Target, Luminal-binding protein 5: MVKEAEEFAEEDKKVKDRIDARNQLETYVYNMKNTINDKDKLADKIESEEKENIDAALKEALEWLDDNQSAEKEDFDEKLKELEAVCNPIISKVYQRSGGAPGGGGEDSGGDDDDDSHDEL

Starting antibody Fv, each chain numbered sequentially: VH: EVQLVESGGGLVQPGGSLRLSCAASGFTFSSYSMTWVRQAPGKGLEWVSVIRTSGNTNYADSVKGRFTISRHNSKNTLFLQMNSLRAEDTAVYYCARTSRVMGMKVWGQGTTVTVSS VL: DIQMTQSPSSLSASVGDRVTITCRASQSVGRFLNWYQQKPGKAPKLLIFAASSLATGAPSRFSGSGSGTDFTLTISSLQPEDFATYYCQQSYGKYIWTFGQGTKLEIK

The predicted pose of the binder on its target:
């Protein structure tokens, strides 16, 4: 009884952890898509090459998600790590260039940092 | 433990054929793109081919039309069918688990192909 | 194909030295640039991915930098086990990838 209950509880945790990992990856993908395409966020501040890098990574992740909905927790975690390695450095650079507006700015004083991202066409 | 083991290398005459195999274990094989990379004696690494989780494939120009990459997901096995072999195909052939961002994180130890008269 | 050119093709250095190896792409590869270490008779080992991310299990003395066309691998304090050949590799293309020619690092 106790041993069987412990095995059942561990199986439930594995299922929950897998679902949570998948949801974390999906949430990251859609939040990043929204951030780079919304004019009220970073759409007007991201450079074209930066956006191409993020778009390429997000497109591959979405195609992978469509093909791998039954993957394991470790597989979702690995895909998220891949996306973060591309997207996070770029987003940080865009925020630094734009005066550090994450979570409501506050103390940043004057406009964008030295932003030399000219027209990227 | 994540592991890749190649097999099927050997000596073959020019114009001949070989089929390489790569056995995977310790991860969800069907969820990863797989690639072949070769290294001629004393030379650098050369990417050969990739097969994606979708089944889509790409080849280096040097092998296109002669080599076919394939996978059997239920057997956790990657293959490289090599036809019309040439002396310049002589190399150690590695299989690797790969992605666009992380490149080739997991490698096998390689199998040797020698194409010689 | 995107060509990757490494420099230098070989170098000699002493334990404790700071070592820099460069890689140049024939066109922009964004941040899709990886570095590998290979010792004789062994399979390559991933060190750096996405230009600057340290691979799991790689020593922290390795660092990568760059984006676009110009990339650098740095070893901050060379150790005896770091004598090897190093390769850069672009993964930007539509799954048509290329390696640099390699940089052989030898004991001085």
């Amino acid at each position: 009884m106790v041993k069987e209950a412990e095995e059942f509880a561990e199986e439930d945790k594995k299922v929950k952890d897998r679902i949570d990992a998948r949801n974390q990856l999906e949430t990251y993908v859609y939040n990043m898509k929204n951030t780079i395409n919304d004019k009220d966020k970073l759409a007007d501040k991201i450079e074209s090459e930066e956006k191409e890098n993020i778009d390429a990574a997000l497109k591959e992740a979405l195609e992978w998600l469509d093909d791998n909905q039954s993957a394991e927790k470790e597989d979702f975690d690995e895909k998220l790590k891949e996306l973060e390695a591309v997207c996070n450095p770029i987003i940080s650079k865009v925020y630094q260039r734009s005066g550090g507006a994450p979570g409501g700015g506050g103390e940043d004083s004057g406009g964008d940092d030295d932003d030399d991202s000219h027209d990227e066409l | 433990e994540v592991q890749l083991v190649e097999s099927g290398g050997g000596l073959v005459q020019p114009g001949g054929s070989l089929r390489l195999s790569c056995a995977a274990s310790g991860f969800t094989f069907s969820s990863y793109s797989m690639t072949w990379v070769r290294q001629a004696p004393g030379k650098g690494l050369e990417w050969v081919s990739v097969i994606r989780t979708s089944g889509n494939t790409n080849y280096a120009d040097s092998v296109k039309g002669r080599f076919t990459i394939s996978r059997h997901n239920s057997k956790n096995t990657l293959f490289l069918q090599m036809n019309s072999l040439r002396a310049e195909d002589t190399a150690v052939y590695y299989c690797a688990r790969t992605s666009r961002v992380m490149g080739m994180k997991v490698w096998g130890q390689g199998t040797t192909v020698t194409v010689s008269s | 194909d995107i060509q990757m050119t490494q420099s230098p093709s070989s170098l000699s250095a002493s334990v404790g030295d700071r070592v820099t190896i460069t890689c140049r792409a024939s066109q922009s590869v964004g941040r899709f640039l990886n570095w590998y270490q290979q010792k004789p008779g062994k399979a390559p080992k991933l060190l750096i991915f996405a230009a600057s991310s340290l691979a799991t299990g790689a020593p922290s003395r390795f660092s990568g930098s760059g984006s676009g066309t110009d990339f650098t691998l740095t070893i901050s304090s060379l150790q005896p086990e770091d004598f090897a050949t190093y390769y850069c590799q672009q993964s930007y293309g539509k799954y048509i990838w290329t390696f640099g020619q390699g940089t052989k690092l030898e004991i001085k």

All structures and binding outcomes described here were predicted by computation, and none came from an assay.

## Step 1: H:R100I

H:R100I, in CDR-H3, gave a much weaker predicted binder than the template, the best design so far. H:Arg100 had rested against the target's Glu60 (only antibody residues take a chain prefix), while the variant could not be placed reliably. Isoleucine probably suited this acidic neighbourhood poorly.

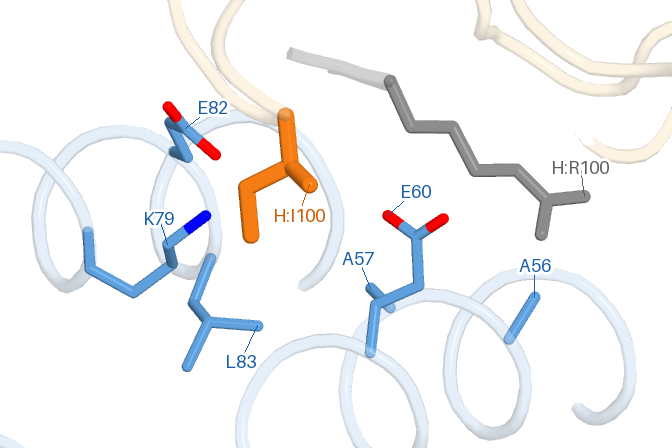
H:R100I overlaid on the earlier pose, with the old side chain gray, the new one orange, and target residues including Glu60 and Glu82 blue. In every panel, a dashed line is a polar contact in that particular model; only those that persist from model to model count as bonds in the text.

## Step 2: H:T53L + L:S28P

This double swap sharply reduced predicted affinity. H:Thr53 in CDR-H2 had grazed Trp64, Asp67 and Asn68, and L:Ser28 in CDR-L1 had hydrogen-bonded to Glu49. No dependable complex emerged. Both swaps removed a hydroxyl, and either could have been responsible.

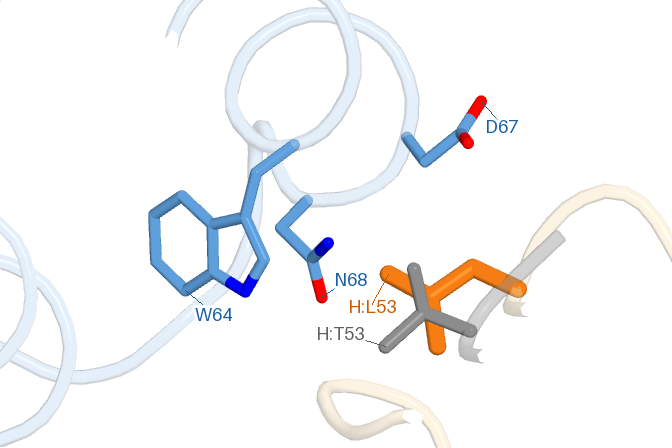
H:T53L beside the target's Trp64, Asp67 and Asn68.

## Step 3: H:Y32F

Between the template and the H:Y32F variant, the better predicted binder was the template, by far. H:Tyr32 in CDR-H1 had lain against Asp75 and hydrogen-bonded to it. Phenylalanine kept the ring but left the pose uncertain, suggesting that Asp75 needed a polar partner.

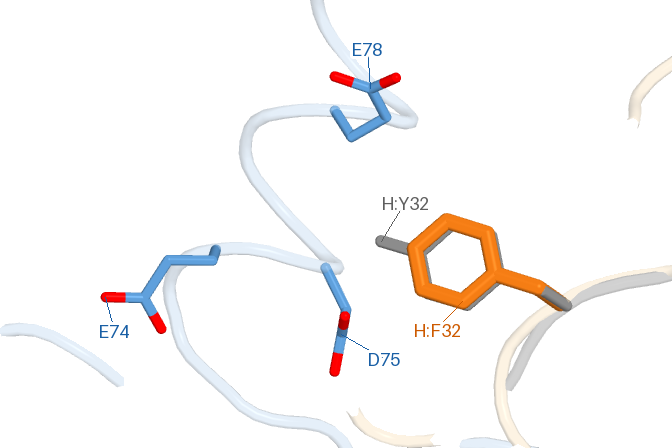
H:Y32F overlaid on the earlier pose, near the target's Glu74, Asp75 and Glu78.

## Step 4: H:S54N

In modelled binding, H:S54N far outperformed the template and replaced it. This CDR-H2 position only brushed Asp67, whether as serine or asparagine, so the contacts did not explain the gain.

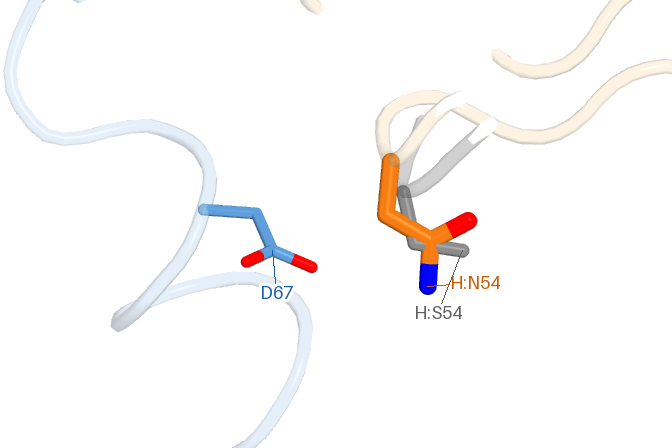
H:S54N beside the target's Asp67.

## Step 5: L:R31N

The L:R31N variant was expected to bind much less strongly. L:Arg31 in CDR-L1 had made a backbone hydrogen bond with Asn53 and leaned on Pro89 and Ile90. The variant had no trustworthy placement, perhaps because asparagine was too short to cover that nonpolar patch.

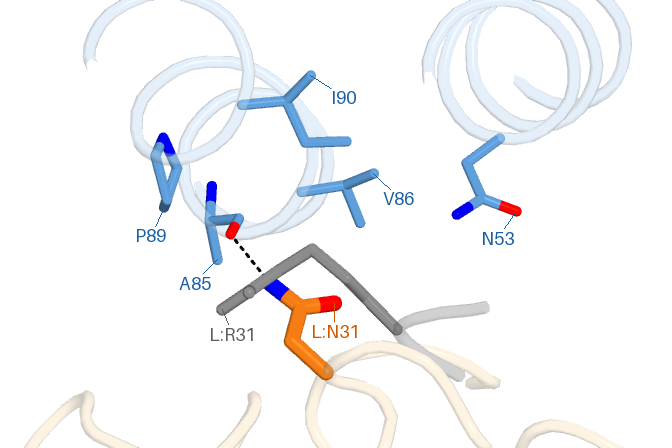
L:R31N near the target's Asn53, Pro89 and Ile90.

## Step 6: H:S31T + L:Y92F

Against the template, the computed binding of H:S31T + L:Y92F was judged worse. In CDR-H1, H:Thr31 kept serine's backbone hydrogen bond to Trp64 but touched Asn68 and Ala71 instead of Asp75. In CDR-L3, either ring just skimmed Glu52. Threonine's branch may have fitted poorly, though neither swap was tested alone.

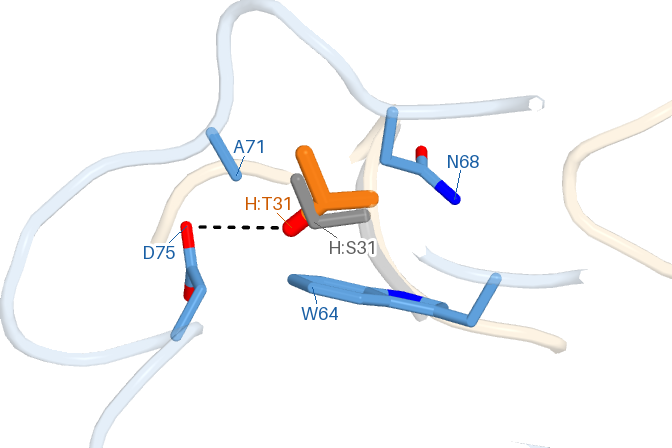
H:S31T among the target's Trp64, Asn68, Ala71 and Asp75.

## Step 7: L:R31S

L:R31S made a far weaker predicted binder. As with asparagine, no reliable pose was found. This second short, polar replacement strengthened the inference that arginine's reach to Pro89 and Ile90 mattered.

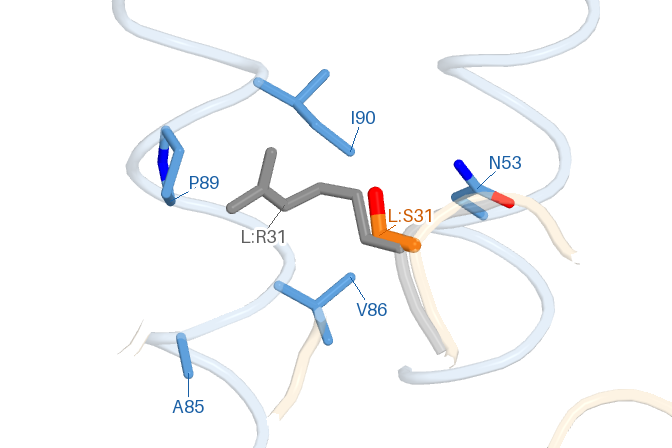
L:R31S near the target's Asn53, Pro89 and Ile90.

## Step 8: H:Y32F

Repeated on the template carrying H:Asn54, H:Y32F again greatly reduced predicted affinity. Without the hydroxyl that had bonded to Asp75, the placement was once more uncertain.

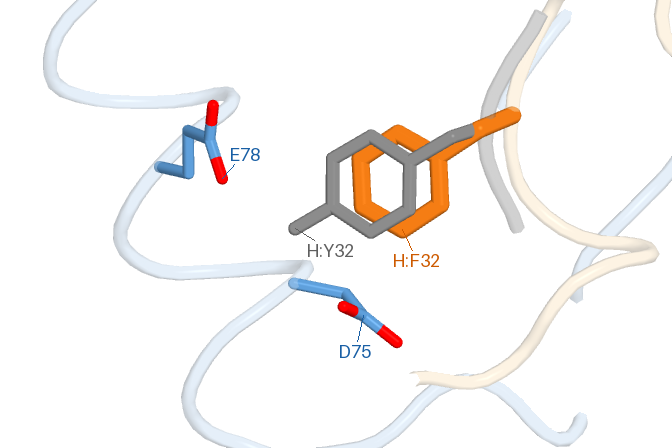
H:Y32F beside the target's Asp75 and Glu78.

## Step 9: H:Y32R

Of the template and the H:Y32R variant, the better predicted binder was the variant, which was carried forward. Tyrosine had engaged Asp75, whereas H:Arg32 formed salt bridges with both Asp75 and Glu78. Read alongside the phenylalanine results, this suggested that the ring was dispensable and that these carboxylates preferred a hydrogen-bond donor, especially a positively charged one.

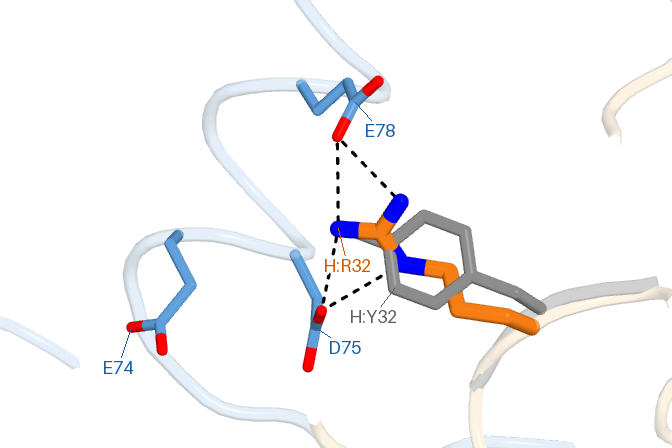
H:Y32R facing the target's Glu74, Asp75 and Glu78.

## Step 10: L:G93N

L:G93N underperformed the template in modelled binding. Neither residue at this CDR-L3 position touched the target consistently, so the contacts offered no explanation. Glycine may have allowed a useful loop shape.

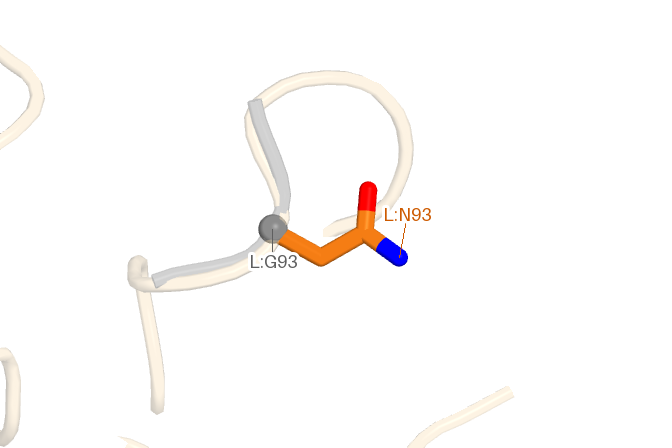
L:G93N, with no target residue near enough to draw.

## Step 11: H:S31A + L:W97F

H:S31A + L:W97F was expected to bind more strongly and became the template. H:Ala31 kept the backbone hydrogen bond to Trp64 and settled against Asp75, a contact serine had lacked in the preceding template. In CDR-L3, neither L:Trp97 nor L:Phe97 made lasting target contact. The alanine offered the more visible explanation, but the credit could not be divided.

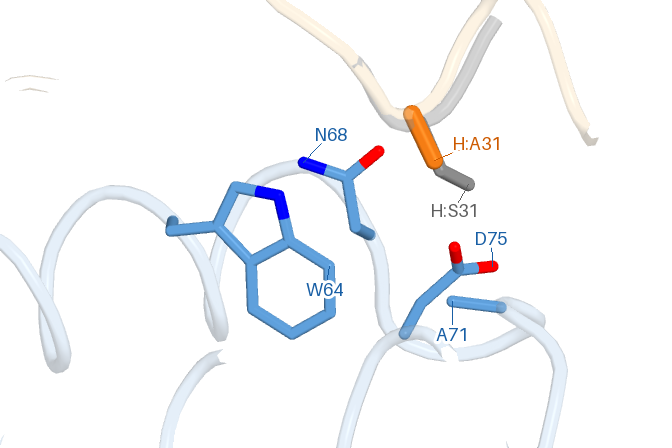
H:S31A among the target's Trp64, Asn68, Ala71 and Asp75.

## Step 12: L:T56N

The computed binding of L:T56N was judged about equivalent, and the template stayed. L:Thr56 in CDR-L2 had hydrogen-bonded to Lys81, while asparagine held no stable contact. That bond apparently contributed little, as often happens where water can substitute.

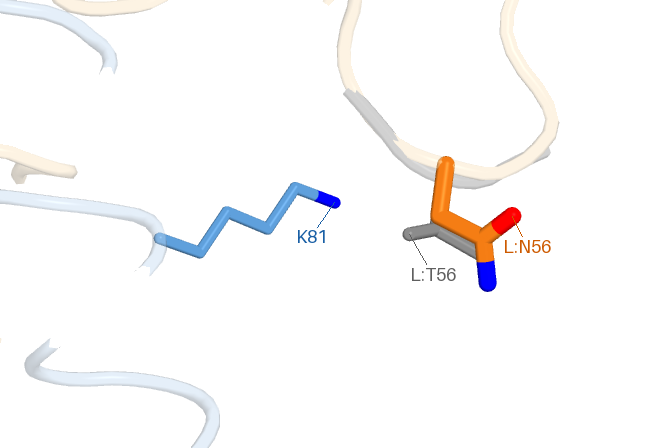
L:T56N beside the target's Lys81.

## Step 13: H:M102H + L:A50M

This pair produced a much weaker predicted binder. H:Met102 in CDR-H3 had lain along Glu78, Lys81 and Glu82. Histidine kept the first two and hydrogen-bonded to Glu78, but lost Glu82. In CDR-L2, L:Met50 gave up alanine's contact with Ala85.

The pose also shifted: H:Arg32 still touched Glu78 but lost that salt bridge, and H:Arg52 switched its own from Glu63 to Glu60. Either swap might have disturbed the fit.

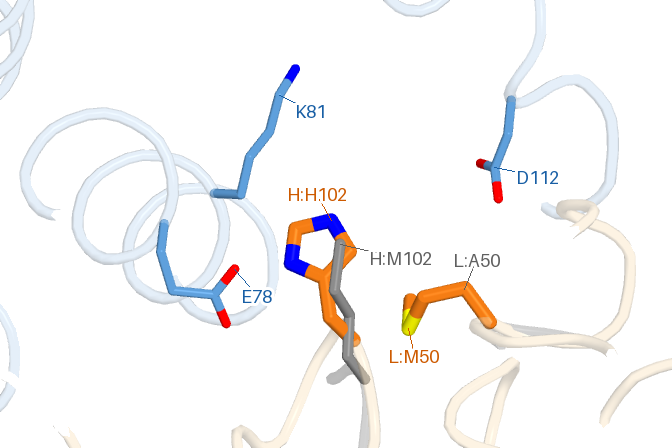
H:M102H + L:A50M near the target's Glu78, Lys81 and Asp112, with the old binder overlaid on the new pose.

## Step 14: H:V101R

H:V101R steeply reduced predicted affinity. H:Val101 in CDR-H3 had nestled against Glu82 and Val86, and the variant yielded no convincing pose. Despite the nearby acid, arginine was probably too large or too polar for this site.

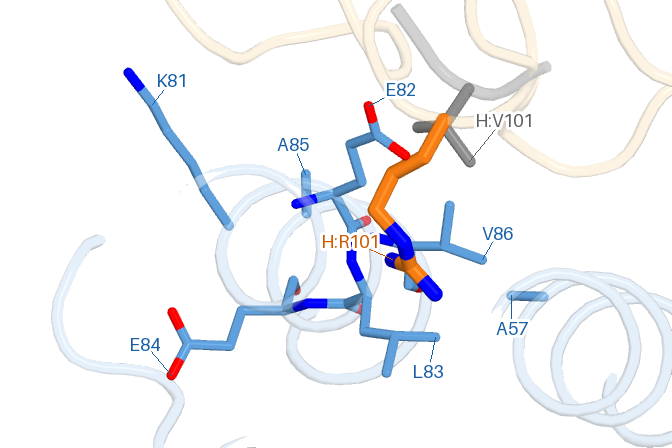
H:V101R overlaid on the earlier pose, near the target's Glu82, Ala85 and Val86.

## Step 15: L:F32L

Between the template and L:F32L, the prediction strongly favored the template. L:Phe32 in CDR-L1 had covered Asn53, Ala56, Ala57 and Val86, whereas leucine scarcely reached Val86. H:Arg100 gained a salt bridge to Glu60, but the links from H:Thr53 to Asn68, L:Arg31 to Asn53 and L:Lys94 to Glu63 disappeared. The ring's breadth seemed to matter beyond its hydrophobicity.

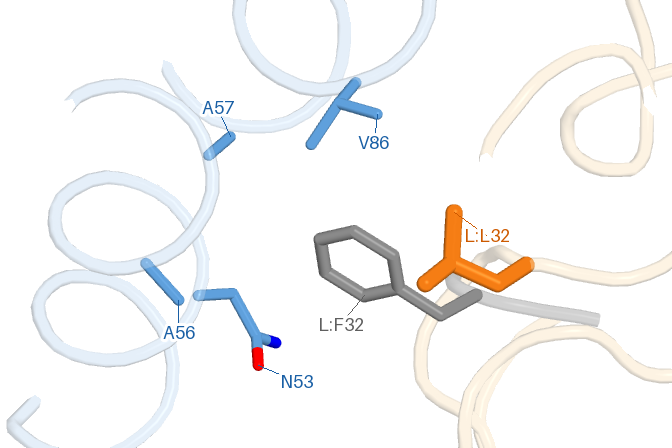
L:F32L among the target's Asn53, Ala56, Ala57 and Val86.

## Step 16: H:R100H + H:V101H

In modelled binding, this pair fell far short of the template. H:His100 stayed against Glu60 and added a hydrogen bond to it, H:His101 retained Val86, and both made backbone hydrogen bonds with Glu82. However, valine's packing against Glu82 vanished, as did light-chain contacts from L:Arg31 to Asn53, L:Phe32 to Ala57 and L:Ala50 to Ala85. These losses may have outweighed the new bonds.

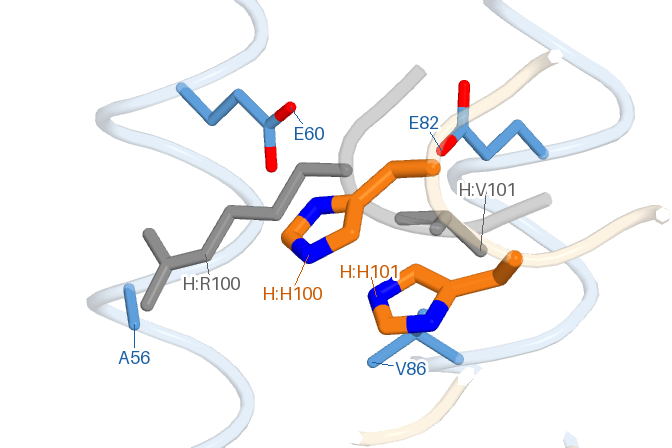
H:R100H + H:V101H near the target's Ala56, Glu60, Glu82 and Val86.

## Step 17: H:A31I + L:V29Y

This variant was expected to bind much less strongly. H:Ile31 touched Asn68 and Ala71 as well as Asp75, but lost the backbone bond to Trp64. In CDR-L1, L:Tyr29 lost valine's faint contact with Asn53. The links from H:Arg52 to Glu63, H:Thr53 to Asn68 and L:Arg31 to Asn53 also broke. Added bulk at either site may have unseated the loops.

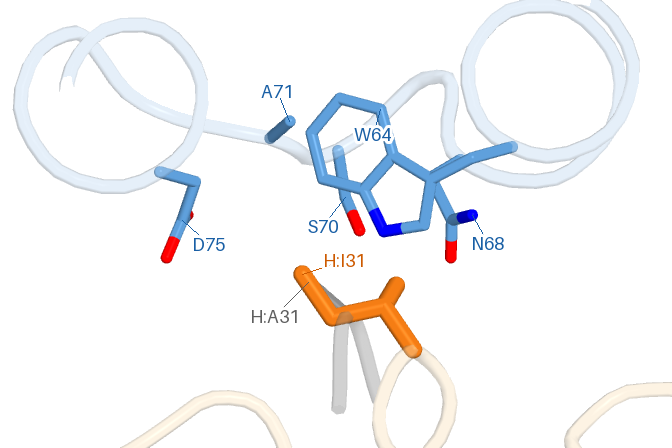
H:A31I among the target's Trp64, Asn68, Ala71 and Asp75.

## The final design

The best design was the template from step 11, carrying H:S31A + H:Y32R + H:S54N + L:W97F. It was predicted to bind far better than the start, with a confidently modelled interface.

Final sequence: VH: EVQLVESGGGLVQPGGSLRLSCAASGFTFSARSMTWVRQAPGKGLEWVSVIRTNGNTNYADSVKGRFTISRHNSKNTLFLQMNSLRAEDTAVYYCARTSRVMGMKVWGQGTTVTVSS VL: DIQMTQSPSSLSASVGDRVTITCRASQSVGRFLNWYQQKPGKAPKLLIFAASSLATGAPSRFSGSGSGTDFTLTISSLQPEDFATYYCQQSYGKYIFTFGQGTKLEIK

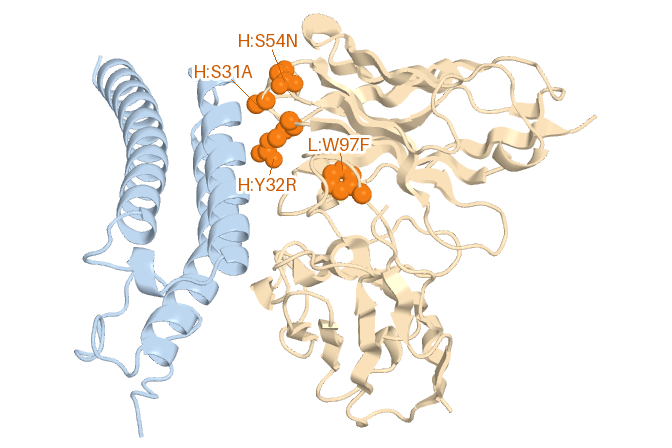
The final complex, with the target pale blue, the binder pale orange, and side chains that differ from the start as orange spheres.

## What the predictions favored

The predictions favored positive charge facing the target's acidic helices: H:Arg32 at Asp75 and Glu78, and H:Arg100 beside Glu60. H:Arg52, H:Lys105 and L:Lys94 also formed salt bridges, though they were never varied.

Elsewhere, shape appeared decisive, with compact H:Val101 and aromatic L:Phe32 around Val86, and long L:Arg31 across Pro89 and Ile90. Paired swaps pointed less firmly to flexible H:Met102 and small H:Ala31 and L:Ala50. H:Asn54 and L:Gly93 were preferred for reasons the contacts did not reveal.

The changes to avoid were leaving Asp75 without a polar partner, making H:Arg100 hydrophobic, shortening L:Arg31, removing the ring of L:Phe32, and putting bulky side chains where small ones already fitted.